# Shaping a nanobody against a Sporosarcina DUF2922 protein

An aspartate sits on a helix of this DUF2922 domain-containing protein from Sporosarcina, offering a negative charge beside a greasy methionine. Our starting nanobody is modelled against that helix and the neighbouring strands. Every structure and binding outcome here is a computer prediction, with nothing measured.

Target: MSEFQITLHFNDNESFIMNLPASSLEDASVKVTQMIQDKHIHQDIKKDSYIKGYNLGMVQRFHVSNR

Starting nanobody: QVQLVESGGGLVQPGGSLRLSCVASGFTVRGFQINWFRQAPGKEREFVAGVIGTRGYTYYADSVKGRFTVSRDDAKNTVYLQMNSLKPEDTGVYYCKRYASDPEDDLWGQGTQVTVSS

Computed backbone of the complex, before any changes:
Amino acid sequence: MSEFQITLHFNDNESFIMNLPASSLEDASVKVTQMIQDKHIHQDIKKDSYIKGYNLGMVQRFHVSNR
Amino acid sequence: QVQLVESGGGLVQPGGSLRLSCVASGFTVRGFQINWFRQAPGKEREFVAGVIGTRGYTYYADSVKGRFTVSRDDAKNTVYLQMNSLKPEDTGVYYCKRYASDPEDDLWGQGTQVTVSS
């Protein structure tokens, strides 16, 4: 099982990078698309300082690449 | 305190079943990617299965697909790993991990031992 890098781009020039185990680029893309359609609120913690929340329903574009 | 605690490991015969629990404290699992890993003696940790997203999308390593099932109970803030049709090669310490974009911020549980032997 490989990890795939997902780069999410938002309208404010912010991007967010996450890694997702998947069987292929296509499989990873399908899962990301489903989370976008569901408007998943993804959370990422930064060193006990704060948590960033990303509304995936607001993604403008994304890339899936091999790690 | 922020932590993950695994439980439910034990000794089981080949073909048997176990259900592992990963209980989270200090944060809500629903907003994070939660993955199961396992480590056999003398080997590196390997990915087993995980869950992400509001609806709880699950994904599995090829070696466990069809035998293991991940589920998440948001009310109990717990992720489960149902392991069926266990094999000796499934033996190892099972860990759950909360994924962070910076690996230094990953949160690991202490692990629970699973032993499959005849």
């Amino acid at each position: 099982m490989s990890e795939f890098q997902i780069t999410l781009h938002f309208n404010d020039n912010e991007s967010f990078i996450m890694n997702l185990p998947a069987s292929s680029l296509e499989d990873a893309s399908v899962k990301v698309t489903q989370m976008i359609q569901d408007k998943h609120i993804h959370q990422d913690i930064k060193k006990d300082s704060y948590i960033k929340g990303y509304n995936l329903g607001m993604v403008q574009r994304f890339h899936v690449s091999n790690r | 305190q922020v932590q993950l605690v695994e439980s439910g490991g034990g000794l089981v015969q080949p073909g048997g079943s176990l259900r592992l629990s990963c209980v989270a404290s200090g944060f809500t699992v629903r907003g994070f990617q939660i993955n199961w890993f396992r480590q056999a003696p003398g080997k590196e940790r390997e990915f087993v299965a995980g869950v992400i997203g509001t609806r709880g999308y699950t994904y599995y390593a090829d070696s466990v697909k069809g035998r293991f099932t991940v589920s998440r109970d948001d009310a109990k803030n717990t992720v489960y790993l149902q392991m069926n049709s266990l094999k000796p090669e499934d033996t190892g310490v099972y860990y759950c991990k909360r994924y962070a974009s910076d690996p230094e911020d990953d949160l690991w549980g202490q692990g629970t031992q699973v032993t499959v032997s005849s």

Residues are numbered sequentially along each chain, without an antibody numbering scheme. Changes are always in the nanobody, and each variant is compared with the working design, the best so far.

## G31R and R98T

Problem: What happens if CDR1 gains an arginine while CDR3 loses one?

Solution: G31R with R98T is predicted to be harmful. G31 hydrogen-bonds to target Q43, backbone to backbone, and R98 rests against target I45. The variant cannot be placed reliably, so the cause is unclear.

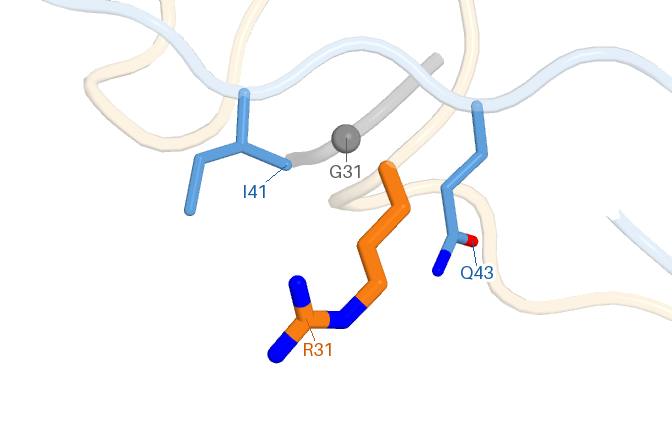
G31R near target I41 and Q43, with the old side chain gray, the new one orange and target residues blue. In every panel, a dashed line is a polar contact in that particular model; a bond that most other predictions lack is treated as absent in the text.

## Q33K and G53F

Problem: Is there room for lysine in CDR1 and phenylalanine in CDR2?

Solution: Q33K and G53F are predicted to do harm. The original residues only graze the target, Q33 around N19 and G53 at M35 and H40. Crowding is possible, but no dependable model confirms it.

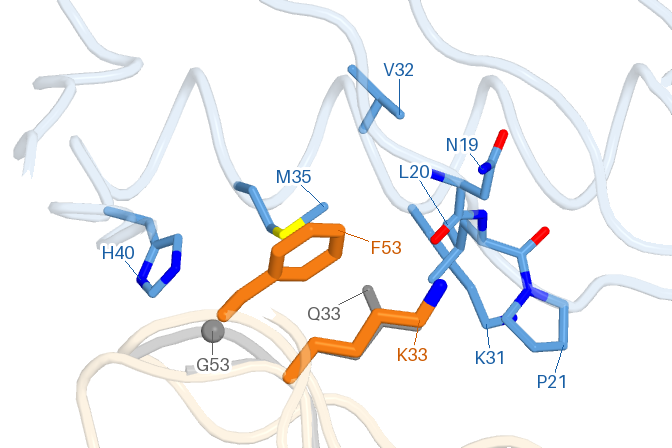
G53F and Q33K laid onto the earlier design's pose, near target N19, L20, M35 and H40.

## G31A and Q33N

Problem: How about adding a methyl group and shortening an amide in CDR1?

Solution: G31A with Q33N is predicted to be very helpful. A31 keeps the backbone bond to target Q43, packs against that residue and adds a backbone hydrogen bond to target H42. N33 bonds to the backbone of target N19, which Q33 only brushed. Alanine may steady the loop, though the credit is shared. This becomes the working design.

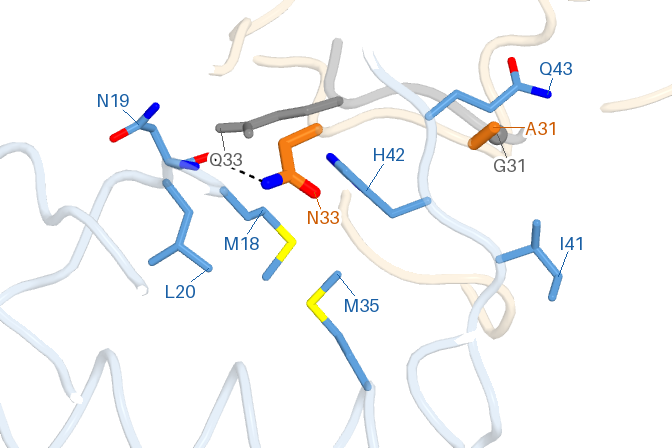
G31A and Q33N beside target N19, H42 and Q43.

## F32H, R55G and Y99F

Problem: What follows from altering a contact in each CDR?

Solution: F32H, R55G and Y99F together are predicted to be very harmful. In the working design, F32 lies against target Q43 and I45, R55 against D38, and Y99 hydrogen-bonds to E3. Phenylalanine lacks the hydroxyl for that bond, but the variant's position is too uncertain to assign blame.

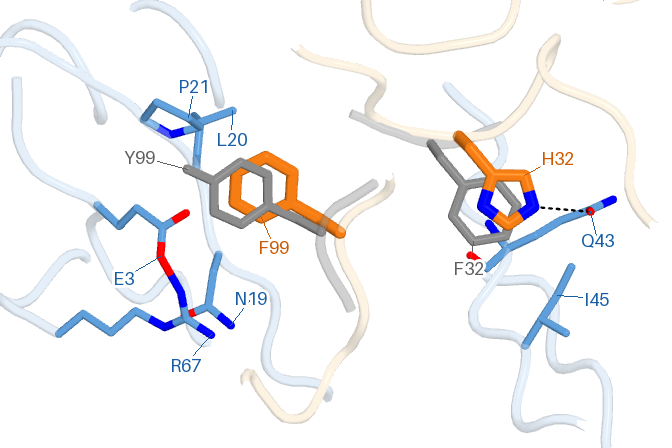
Y99F and F32H with target E3, N19, P21, Q43 and I45.

## I52L, Y57R and S101T

Problem: How does a new CDR2 charge fare alongside two conservative swaps?

Solution: Substantial harm is predicted for I52L, Y57R and S101T. R57 turns a hydrogen bond to target D38 into a salt bridge, and T101 keeps most of serine's contacts. However, L52 touches target K31 instead of M35. Losing that hydrophobic fit may be the cost.

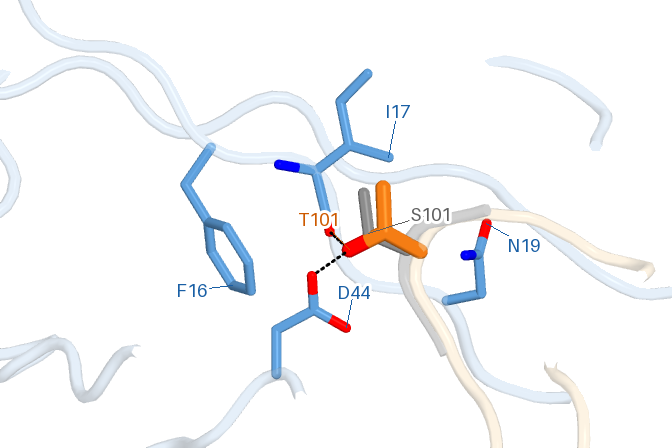
S101T among target F16, I17, N19 and D44.

## G26S and D106N

Problem: What do a CDR1 serine and a neutralized CDR3 aspartate bring?

Solution: G26S plus D106N is predicted to be strongly harmful, leaving no trustworthy pose. G26 hardly reaches target I45, whereas D106 forms a salt bridge with target R67. Removing that charge is a plausible cause.

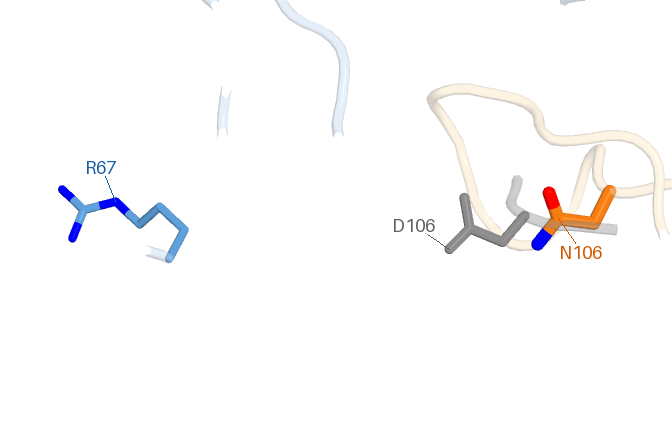
D106N next to target R67.

## Y57F, Y99L and S101T

Problem: What if two tyrosines become purely hydrophobic and a serine gains a branch?

Solution: The prediction for Y57F, Y99L and S101T is very harmful. The tyrosines hydrogen-bond to target D38 and E3, which their replacements' side chains cannot do, while threonine retains a hydroxyl like the S101 beside target I17. With the complex unresolved, lost polar contacts are only a guess.

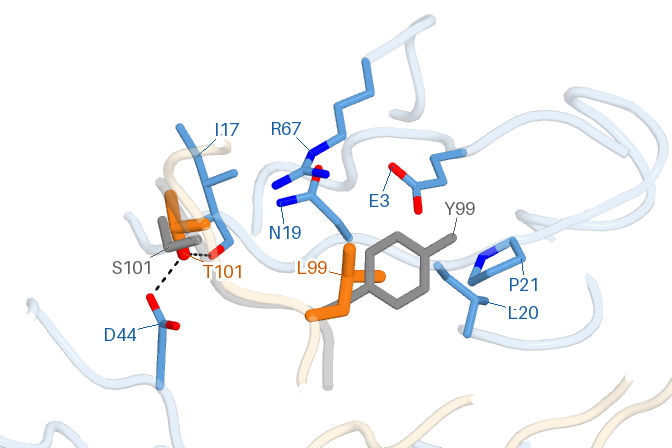
S101T and Y99L near target E3, I17, N19 and D44.

## A31G, I52V and R55W

Problem: Can two smaller side chains pair with a tryptophan in CDR2?

Solution: A31G, I52V and R55W are predicted to be markedly harmful. G31 gives up the bond to target H42 and the packing on Q43, while V52 still touches M35. W55 leans on target H40 and bonds to D38's backbone, but side-chain bonds from nanobody T54 to H40 and Y57 to D38 disappear. The ring may disturb its neighbours.

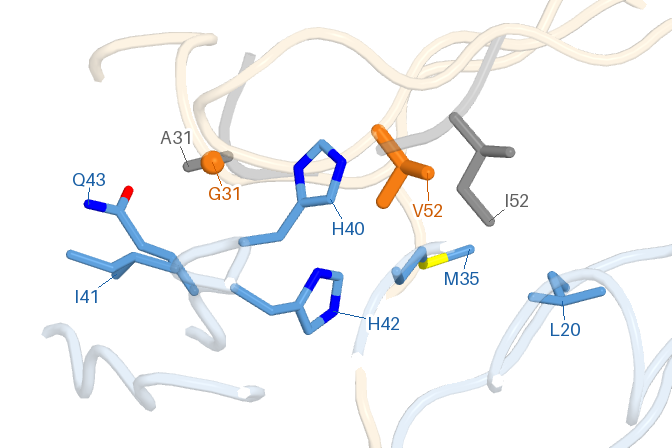
A31G and I52V near target M35, H42 and Q43.

## N33L, S101V and D105I

Problem: How does the site respond to three greasy replacements in CDR1 and CDR3?

Solution: N33L, S101V and D105I are predicted to do serious harm, and no convincing complex emerges. N33 and S101 bond to the target backbone at N19 and I17, and D105 pairs with target K46. Hydrocarbon side chains would leave those partners unsatisfied.

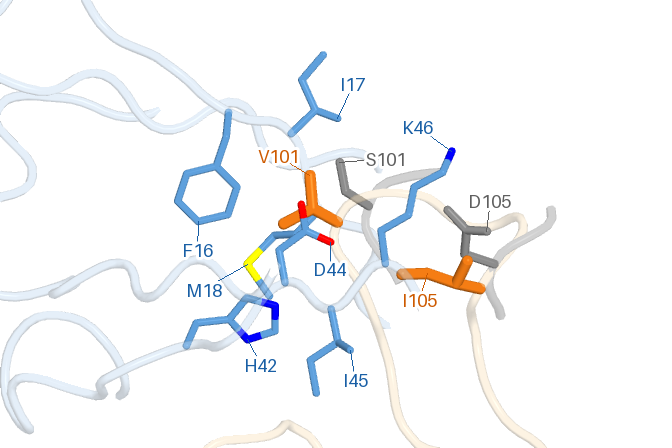
S101V and D105I beside target I17, D44 and K46.

## F32H, G53S and S101T

Problem: What about a compact polar residue in each CDR?

Solution: F32H, G53S and S101T are predicted to be helpful. H32 preserves phenylalanine's packing and bonds to the backbone of target Q43. Where glycine barely reached, S53 meets target M35 and bonds to D38. T101 adds a side-chain bond to target D44. All three carry forward, although F32H and S101T appeared in losing variants, a reminder that changes are judged in company.

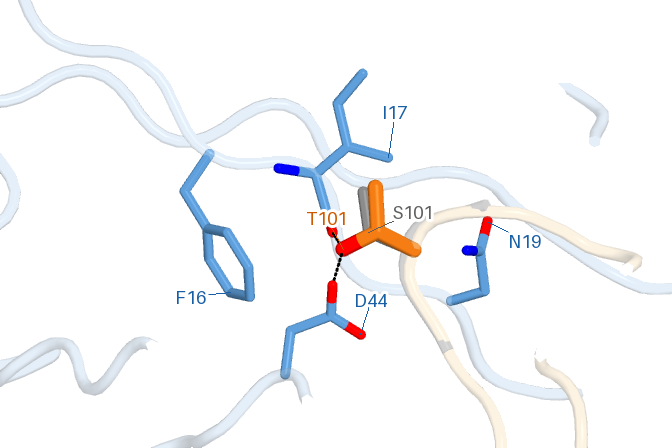
S101T with target F16, I17, N19 and D44.

## N35W, Y57R and P103Y

Problem: How do two new aromatics and an arginine sit at this interface?

Solution: Predictions rate N35W, Y57R and P103Y as helpful. In CDR1, W35 extends asparagine's contact with target P21 to L20 and K31. R57 keeps target Q34 and gains a salt bridge with D38. In CDR3, Y103 trades proline's contact with target R67 for D44, K46 and K52. Broader coverage may outweigh nanobody N33's lost bond to N19. This is the new working design.

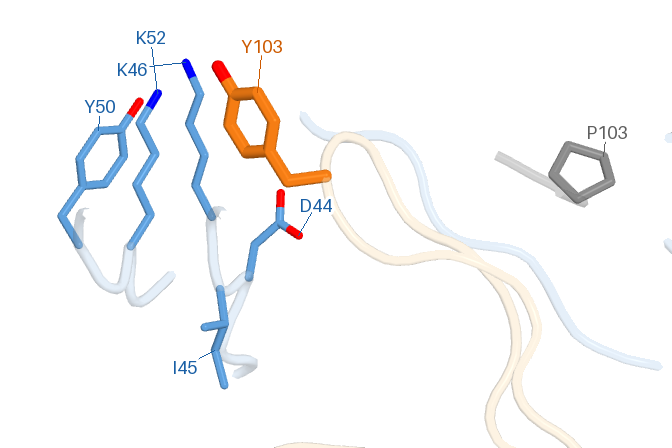
P103Y near target D44, K46 and K52, with the old binder laid onto the new pose.

## R55I and R57M

Problem: Can hydrophobic chains stand in for the CDR2 arginines?

Solution: R55I with R57M is predicted to be highly harmful. Both arginines lie against target D38, and R57 forms a salt bridge with it. The variant has no reliable placement, but neutral chains presumably suit that acid less well.

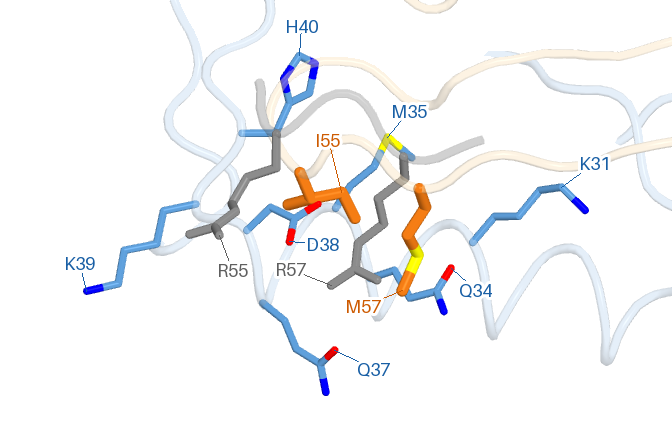
R57M and R55I laid onto the earlier design's pose, near target Q34 and D38.

## T28P, W35N and D102G

Problem: What comes of a CDR1 proline and two smaller residues?

Solution: T28P, W35N and D102G are predicted to be very harmful. Position 28 stays peripheral. N35 keeps target P21 but loses L20 and K31. G102 escapes the like charge of target D44, yet retains only its backbone bond to I17. Reduced packing may explain the decline.

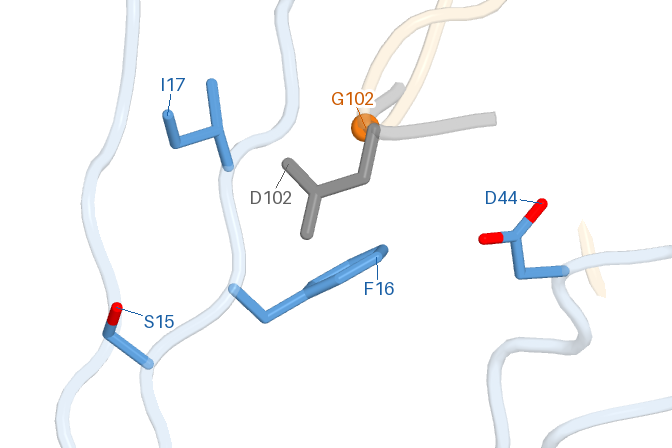
D102G beside target F16, I17 and D44.

## A31G, H32Y and S53G

Problem: How does a CDR1 tyrosine fare when two glycines return?

Solution: Considerable harm is predicted from A31G, H32Y and S53G. Y32 adds a bond to the backbone of target I45. But G31 again loses target H42, and G53 lets go of M35 and D38. Those small side chains seem to matter more than the added bond.

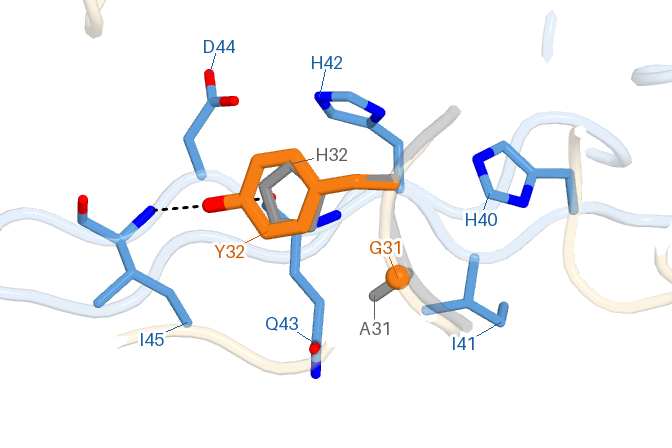
H32Y and A31G near target H42, Q43 and I45.

## N33Y, T54H and T101V

Problem: What happens with rings at positions 33 and 54 and valine at 101?

Solution: N33Y, T54H and T101V are predicted to be strongly harmful. Y33 packs against target M18, M35, H40 and H42, far more than asparagine does. However, H54 loses threonine's side-chain bonds to target H40 and I41, and V101 loses the bond to D44. Extra packing apparently cannot replace these hydroxyls.

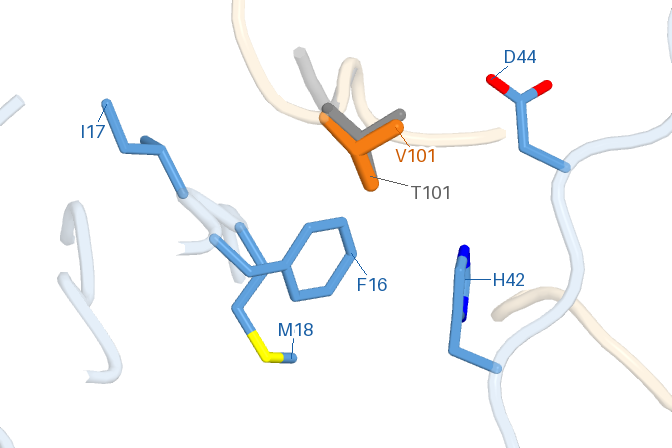
T101V among target F16, M18, H42 and D44.

## N33I, S53N and T54Q

Problem: Can amides replace the CDR2 hydroxyls, alongside a CDR1 isoleucine?

Solution: N33I, S53N and T54Q are predicted to do major harm. I33 gains packing on target M35 while N53 loses it, though N53 still bonds to D38. Q54 keeps the bond to target I41 but loses H40. The longer amides may fit poorly here.

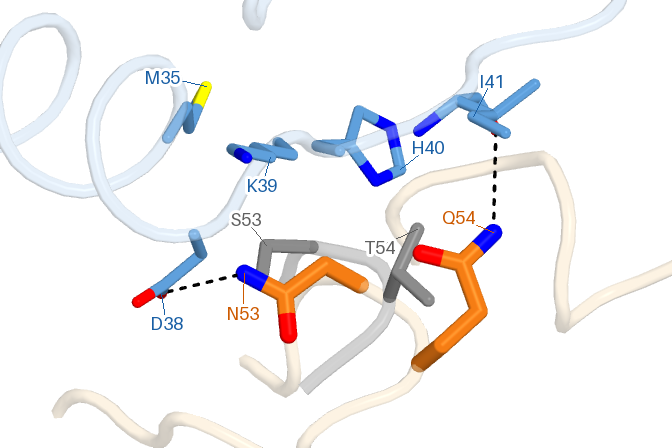
T54Q and S53N near target M35, D38, H40 and I41.

## What this target wants

The best design combines G31A, F32H, Q33N, N35W, G53S, Y57R, S101T and P103Y. It has a confidently modelled interface and is predicted to bind far better than the starting nanobody.

Final nanobody: QVQLVESGGGLVQPGGSLRLSCVASGFTVRAHNIWWFRQAPGKEREFVAGVISTRGRTYYADSVKGRFTVSRDDAKNTVYLQMNSLKPEDTGVYYCKRYATDYEDDLWGQGTQVTVSS

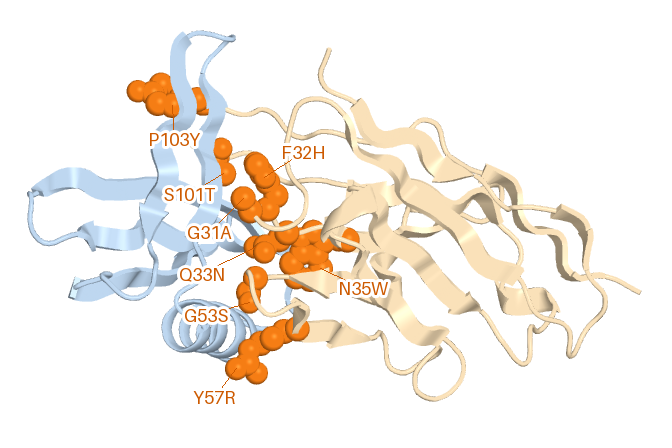
The final complex, with the target pale blue, the binder pale orange and side chains that differ from the start as orange spheres.

No change was tested alone, so these preferences are inferences. Around target M35, D38 and H40, the predictions favor isoleucine at nanobody position 52, short hydroxyl side chains at 53 and 54, and arginines at 55 and 57. In CDR1, they favor A31 and H32 against target H42 and Q43, and the broad W35 ring over L20, P21 and K31.

In CDR3, they favor Y99 across target E3 to P21, T101 bonding to D44, D102 against I17, an aromatic at 103 near K46 and K52, and an acid at 106 facing R67. They argue against returning 31 or 53 to glycine, enlarging 54, or trading hydroxyls and paired charges for hydrophobic bulk.